# Designing a minibinder against cytochrome c from Cytophagia

Target cytochrome c: MHSTFCTARAALLNPTFSKLCTLTFTLFTLYFLVGCQDRQAVKRDQYLAEGFGHYQTYCANCHGKDGQGLVGLYPRIDANYLKDKNKLAVWIKFGQNQPVTVEGKTYTRPMPGNAALKELEIAELITYVTNTWGNETTLWPTDSVAAALEAHRRLQQ

Starting binder: MEELLLLYFFLFPFFFIFFKRSRRQQRRRRIKKKFEKAAKKAKKTGPGSRQYQILAAALARYLE

Structure prediction before any mutation:
Amino acid sequence: MHSTFCTARAALLNPTFSKLCTLTFTLFTLYFLVGCQDRQAVKRDQYLAEGFGHYQTYCANCHGKDGQGLVGLYPRIDANYLKDKNKLAVWIKFGQNQPVTVEGKTYTRPMPGNAALKELEIAELITYVTNTWGNETTLWPTDSVAAALEAHRRLQQ
Amino acid sequence: MEELLLLYFFLFPFFFIFFKRSRRQQRRRRIKKKFEKAAKKAKKTGPGSRQYQILAAALARYLE
Repeated sequence: MHSTFCTARAALLNPTFSKLCTLTFTLFTLYFLVGCQDRQAVKRDQYLAEGFGHYQTYCANCHGKDGQGLVGLYPRIDANYLKDKNKLAVWIKFGQNQPVTVEGKTYTRPMPGNAALKELEIAELITYVTNTWGNETTLWPTDSVAAALEAHRRLQQ
Repeated sequence: MEELLLLYFFLFPFFFIFFKRSRRQQRRRRIKKKFEKAAKKAKKTGPGSRQYQILAAALARYLE
């Protein structure tokens, strides 16, 4: 018991070994900190690529593969309607049945909802359409979509 | 035993740098593949399309 405590105390007080452990831990910690910044740019790019796929599957049948719409039936994807992402999230999930005006033409046909789309897929769609037709260069977070849909549900109570 | 411990302490930072570099390269390759697939599909819609322009510009960031 006594010799074991003395040995453990001597090992902990060794200044060369303690300095080496401290240096290694400090270098290890610094390497973790350097790696964080690249992930946000990568995340935006992933949302763009996935959002394109979702647009082709869920939106292109009406709005056209390049967002051109069909004059008189389905409006083109217009930047003025892409500014409010909270409203856009609600429209994608639940649909939109109020008239909209694009290029001086009024479209009254309801936009159907997409109940099967989850918050991530909606965020990817919003990021894709805003970057493609909305002149934006940032992603729209999945948590922001979740908050927008929850806020909408609360207003309907 | 001490010599092995000192060797591990000096080598850990180098192994960690190599591991981070390998993970970064793997992630970039996966994203590049996704953009190549999306851009090829968008090119069928039209090479001058807004979709293709955005996806091709994004792909260019991964061709280095």

All the structures and binding effects described here are computed, and none has been measured.

## The binder's first helix

What happens when the binder receives F9Y and K41R, both in its first helix?

Prediction: Computed binding goes down. The replacements add a hydroxyl and exchange one positive side chain for another. Neither design can be placed reliably on the target, so contacts offer no explanation. The starting design remains the baseline, the best design so far, on which each step builds.

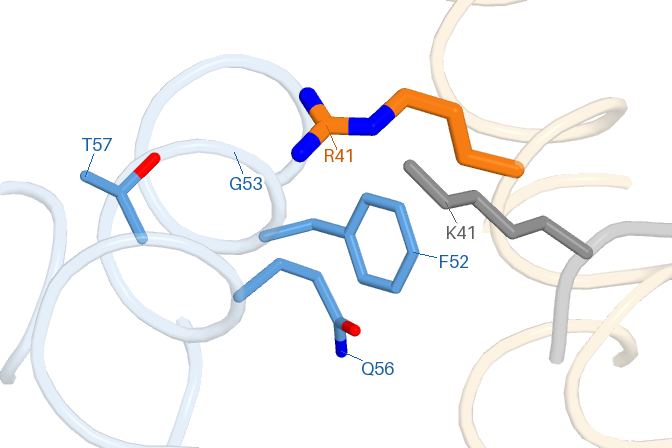
Binder K41R near target F52, G53, Q56 and T57, with the old side chain gray, the new one orange and target residues blue. In every panel, a dashed line is a polar contact in that particular model; the discussion ignores those that don't recur across predictions.

How does the binder respond to E2P and E3P, near its N-terminus?

Prediction: Computed binding is about the same, and the baseline stays. Neither proline keeps hold of the target. Proline usually disrupts a helix but is easier to accommodate in the opening turn.

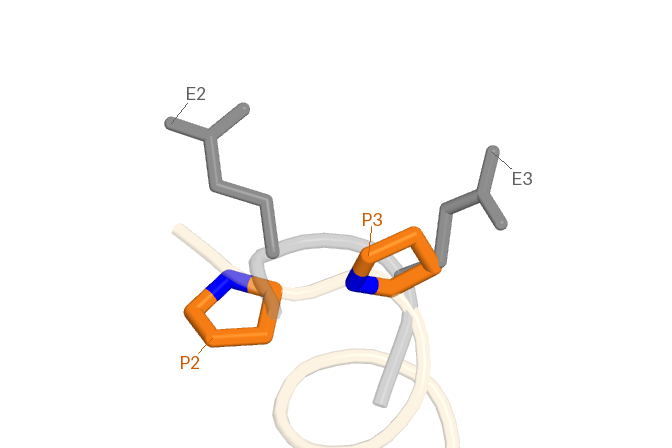
Binder E2P and E3P, with the old binder laid onto the new pose and no target residue close enough to draw.

What do R24L, R27Q and F35L do along the first helix?

Prediction: Predicted binding is much stronger, and this design becomes the baseline. The binder now has a well-defined placement: L24 grazes target D38, Q27 rests on target V42, and L35 covers target A49. Removing the arginines may ease crowding of positive charge, and leucine may fit better than phenylalanine, but their contributions cannot be separated here.

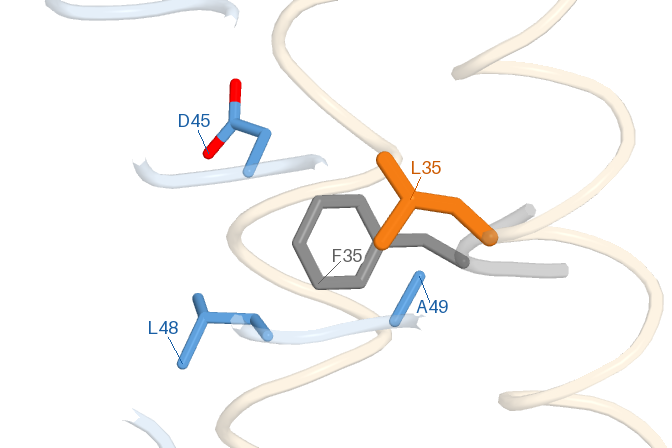
Binder F35L beside target D45, L48 and A49.

## Both helices and the connecting loop

How does the design fare with F16H and Q27R in the first helix and L55A in the second?

Prediction: The calculation strongly disfavors it, so the baseline holds. Binder R27 still meets target V42, but H16 loses phenylalanine's contact with target F32, and A55 no longer reaches target F52. The lost hydrophobic contacts plausibly outweigh a new one between binder P13 and target F28.

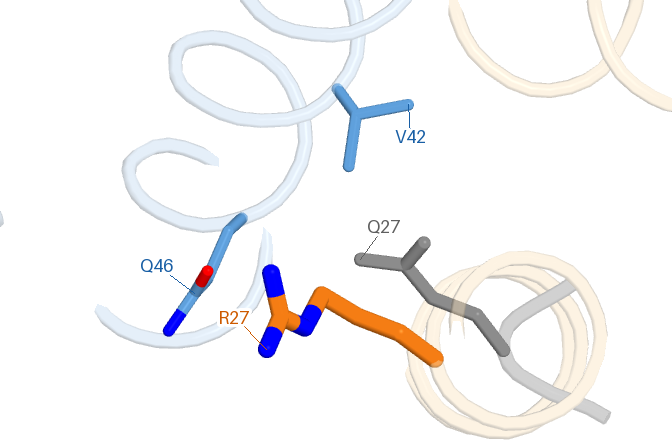
Binder Q27R near target V42 and Q46.

What follows from E2D at the N-terminus and I54V in the second helix?

Prediction: Computed binding hardly moves, and neither replacement is kept. Binder position 2 gives up a faint touch on target L13. Valine at 54 retains target L48 and T132 while losing N131, suggesting that a slightly smaller branched hydrophobe suffices.

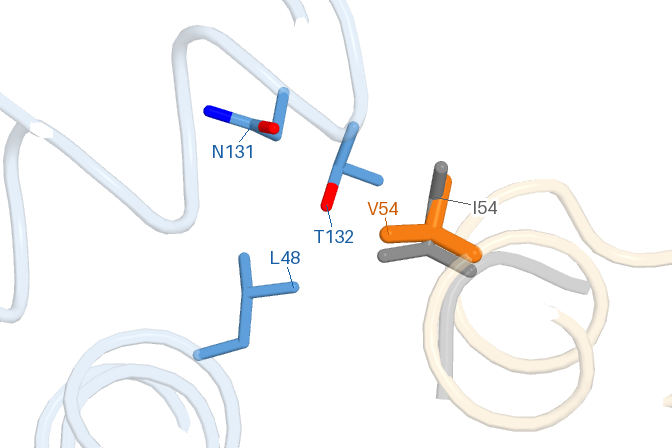
Binder I54V with target L48, N131 and T132.

What is the effect of Q27I, the loop replacement S49Y, and Q51M in the second helix?

Prediction: This is expected to be a much weaker binder and is set aside. Its position on the target becomes uncertain. Binder Q51 had hydrogen-bonded to target Q56, Y128 and the K65 backbone, which methionine's side chain cannot reproduce. Yet tyrosine also adds bulk where binder S49 met target D66, and isoleucine changes the residue facing target V42, so the cause is unresolved.

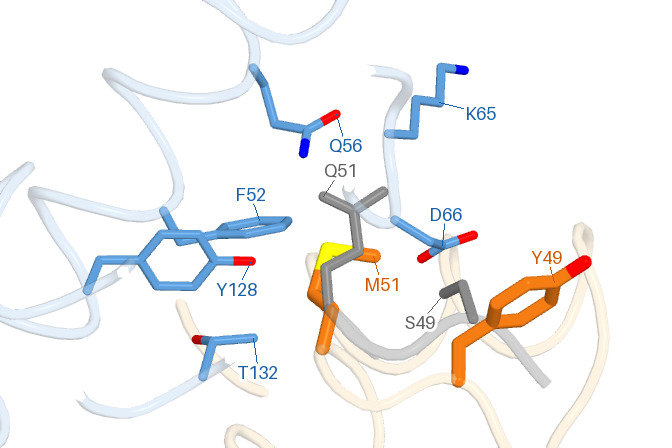
Binder Q51M and S49Y among target F52, Q56, K65, D66, Y128 and T132.

What comes of placing a tyrosine in each helix, with R30Y and I54Y?

Prediction: Computed binding goes down sharply, leaving the baseline in place. Binder Y30 gains a hydrogen bond to target E50, while binder K34 stops resting against that residue. Y54 keeps target N131 but loses L48 and T132. Since valine was tolerated at 54, the large ring may be a poor fit.

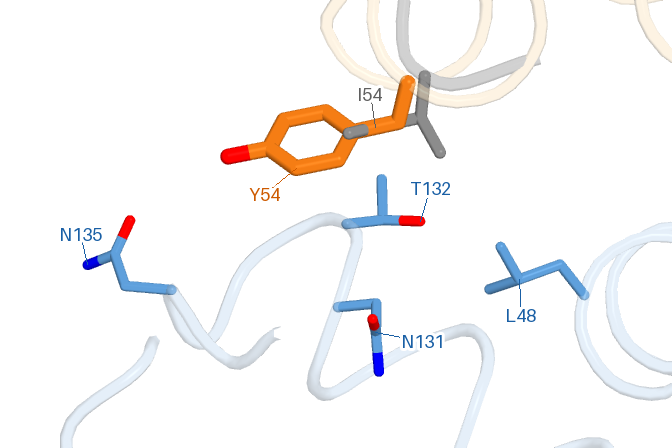
Binder I54Y beside target L48, N131, T132 and N135.

Where do M1Q at the binder's tip and Q51P lead?

Prediction: Predicted binding is stronger, and both replacements enter the baseline. Binder position 1 has no lasting contact either way. P51 gives up glutamine's hydrogen bonds and nestles against target D66, T132 and W133. Elsewhere, binder F10 gains target F17, and binder T45 gains target K65.

Proline is the likelier contributor, though it is not tested alone. Its compact ring may suit both this surface and the start of a helix, in a way that flexible methionine would not.

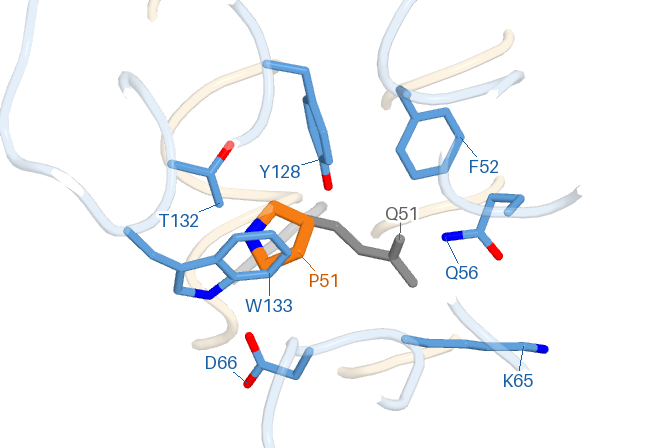
Binder Q51P among target F52, Q56, K65, D66, Y128, T132 and W133.

## Aromatic patches and charged edges

How do F10R and I17E in the first helix combine with L55I in the second?

Prediction: The calculation shows no clear preference, so the baseline stands. Binder R10 lets go of target F17, and position 17 shifts from target F28 and Y31 to F32. Binder I55 keeps target L48 but loses F52. These particular aromatic contacts appear dispensable, while position 55 stays hydrophobic.

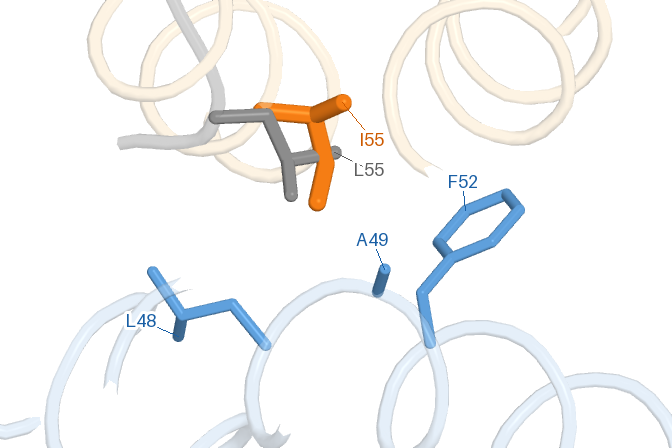
Binder L55I near target L48, A49 and F52.

What do K20E and A38N bring to the first helix?

Prediction: Predicted binding is similar, and they are not adopted. Binder K20 only skimmed target F32 and C36, whereas E20 lies against target Y31 and forms a salt bridge with target R39. Binder N38 keeps target F52 and adds a hydrogen bond to the target A49 backbone. The cost of taking polar groups out of water may offset these gains.

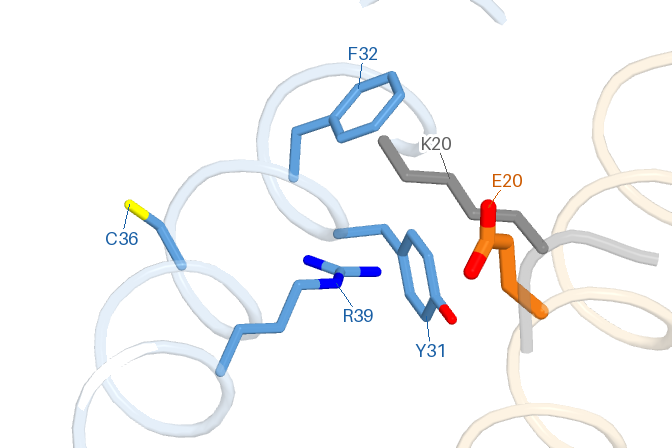
Binder K20E with target Y31, F32, C36 and R39.

What if A38N comes with T45D and R50A, on either side of the loop?

Prediction: Computed binding stays roughly level, as does the baseline. Binder N38 repeats its hydrogen bond, and D45 adds a salt bridge to target K65. Binder A50 loses arginine's contact with target W133 and its bond to the target T132 backbone, but its own backbone bonds to target D66. Gains and losses may cancel.

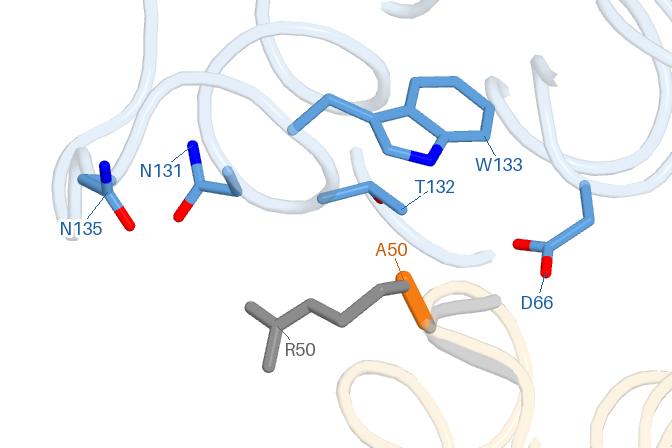
Binder R50A near target D66, N131, T132, W133 and N135.

How does the first helix take E2P together with K34Y?

Prediction: Expected binding is little changed, and the baseline is retained. Binder position 2 loses a fleeting touch on target T4. Binder Y34 merely brushes target A49 and E50, giving up lysine's salt bridge with E50. That charge pair seems to contribute little.

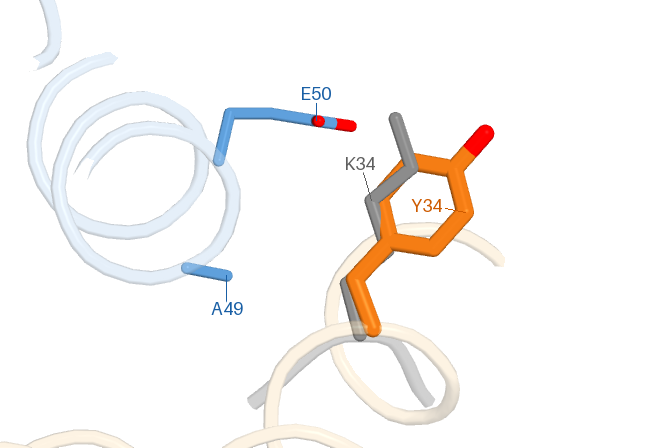
Binder K34Y beside target A49 and E50.

What results from R28Q, A38F and K41Q, all in the first helix?

Prediction: They are neither favored nor disfavored overall, and none is carried forward. Binder position 28 trades a salt bridge with target D38 for contact with target V42. Binder F38 spreads across target A49, F52 and G53, and Q41 meets F52 as lysine did. Position 38 appears to have room for a ring, though binder T45 and Y62 lose contacts elsewhere.

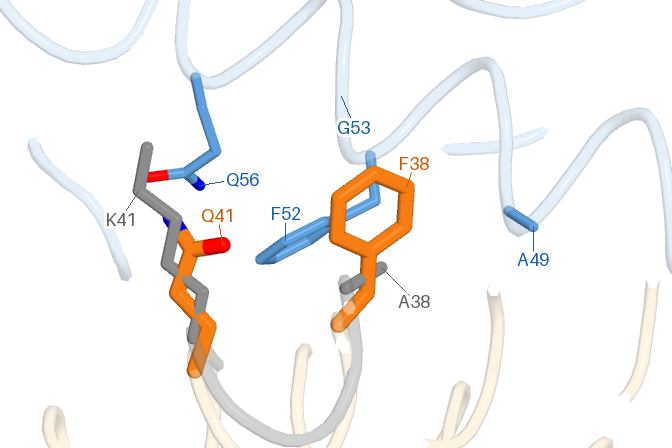
Binder A38F and K41Q with target A49, F52, G53 and Q56.

What happens with R21Q in the first helix and R50N and L55D in the second?

Prediction: Predicted binding is far weaker, and the baseline is unchanged. No dependable arrangement of the complex emerges. Binder R21 had rested on target Y31, R50 on target W133, and L55 on target L48 and F52. Because position 50 tolerated alanine, a charge at the hydrophobic position 55 is a natural suspect, though it is not isolated.

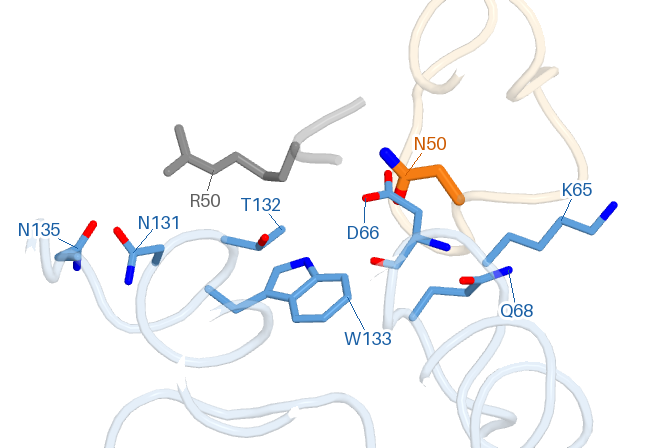
Binder R50N, laid onto the earlier design's pose, near target K65, D66, Q68, N131, T132, W133 and N135.

## The binder's N-terminal turns

What difference do E2R and L6M make?

Prediction: Computed binding is essentially unchanged, so both are left behind. Binder R2 loses the slight contact with target T4, while M6 reaches target F17, which leucine did not. Position 2 has now accepted proline and either charge, as might be expected at the fringe of an interface.

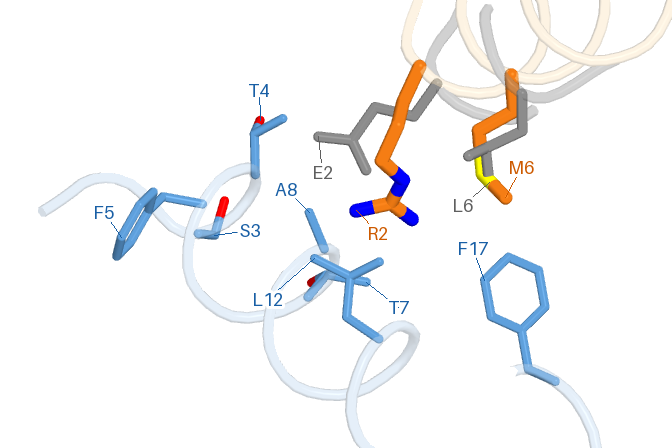
Binder E2R and L6M near target S3, T4, F5, T7, A8, L12 and F17.

## The target helix from D45 to F52

How does the binder fare with L35R in the first helix and R61I in the second?

Prediction: Computed binding goes down steeply, and the variant is dropped. The model can no longer settle on a placement. Arginine puts a charge where binder L35 covered target A49. Isoleucine removes binder R61's salt bridge to target D45, although also its closeness to the like-charged target R44. Either replacement could be responsible.

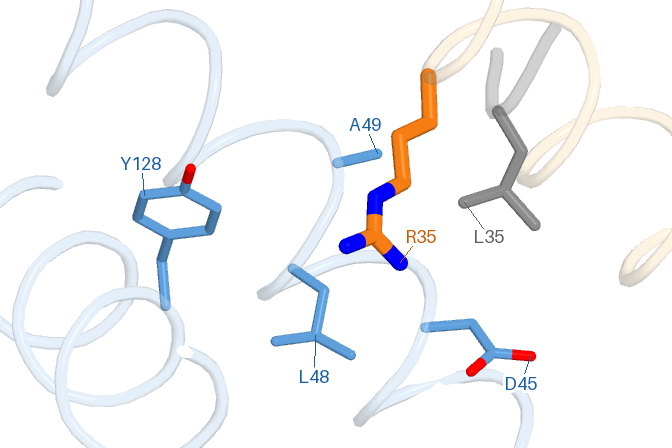
Binder L35R with target D45, L48, A49 and Y128.

What about A42D, late in the first helix, paired with I54N?

Prediction: The pair is heavily disfavored by the calculation, and the baseline stays. The docking is again uncertain. Binder A42 had sat against target F52, and I54 against target L48, N131 and T132. Both positions become polar, probably a poor match for the greasy surfaces of F52 and L48.

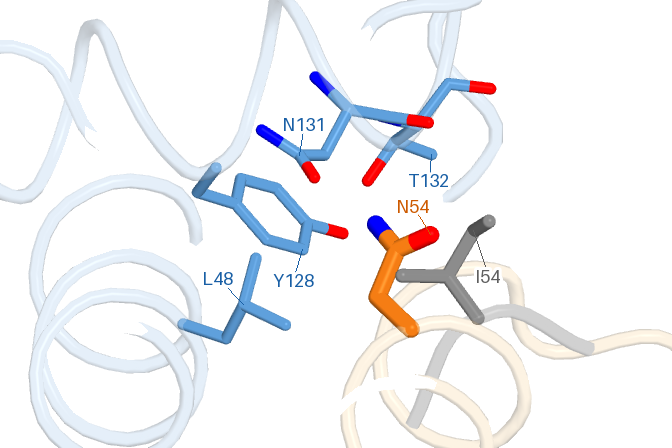
Binder I54N, laid onto the earlier design's pose, near target L48, Y128, N131 and T132.

What do R30I and L35F do in the middle of the first helix?

Prediction: The design is expected to be a much weaker binder and is not kept. Binder position 30 loses a glancing contact with target Q46. Binder F35 touches more than leucine did, reaching target D45 and L48 as well as A49. However, binder F10, I17 and R21 lose target F17, F28 and Y31, respectively. The ring may push the helix out of alignment.

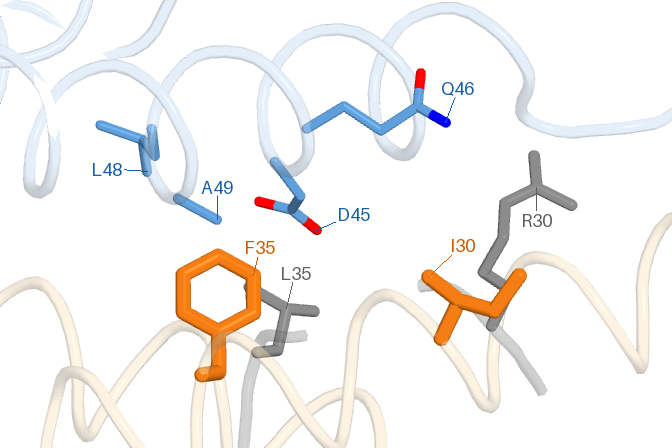
Binder L35F and R30I beside target D45, Q46, L48 and A49.

And if R30I is paired with K34G instead?

Prediction: Predicted binding is about equal to that of the baseline, which remains. Binder I30 again stays clear of the target, and G34 gives up the salt bridge to target E50, only grazing target A49. Since R30I is tolerated here, L35F is the likely cause of the previous step's decline.

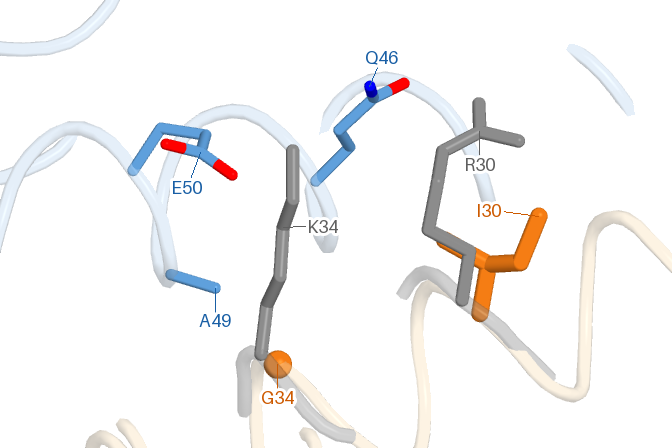
Binder K34G and R30I near target Q46, A49 and E50.

## The interface as a whole

The best design carries M1Q, R24L, R27Q, F35L and Q51P. It has a confidently modelled interface, and its predicted binding is much stronger than that of the starting design.

Final binder: QEELLLLYFFLFPFFFIFFKRSRLQQQRRRIKKKLEKAAKKAKKTGPGSRPYQILAAALARYLE

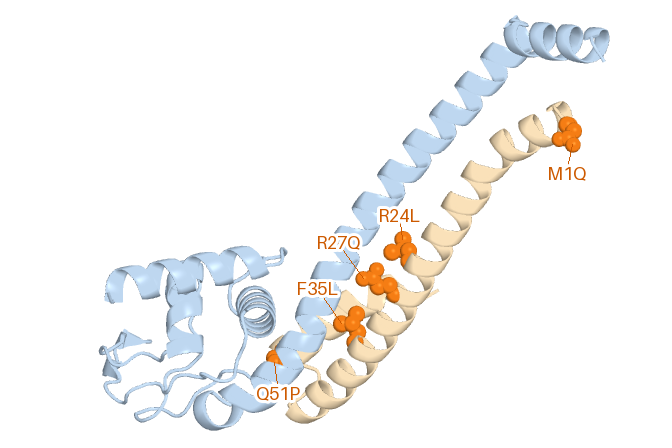
The final complex, with the target pale blue, the binder pale orange and side chains that differ from the start as orange spheres.

The predictions favor a hydrophobic core over target L48, A49 and F52. The clearest preference is for leucine at binder position 35, rather than phenylalanine or, less certainly, arginine. Position 54 suits isoleucine or valine, position 55 leucine or isoleucine, and position 42 is best left as alanine. Designs with tyrosine or asparagine at 54, alanine or aspartate at 55, or aspartate at 42 fare much worse, although each carries other replacements too.

Around that core, the calculation favors the design with binder P51 against target D66, T132 and W133, binder L24 by target D38, and binder Q27 on target V42. Binder F16 on target F32 and binder R61 paired with target D45 are prudent to keep, as each is lost only in a strongly disfavored design.

Binder positions 2, 10, 17, 30, 34 and 38 allow more freedom, and added salt bridges bring no clear predicted gain. The predictions mainly favor nonpolar side chains of the right size at the center, with no extra charge or bulk at binder positions 35 and 54.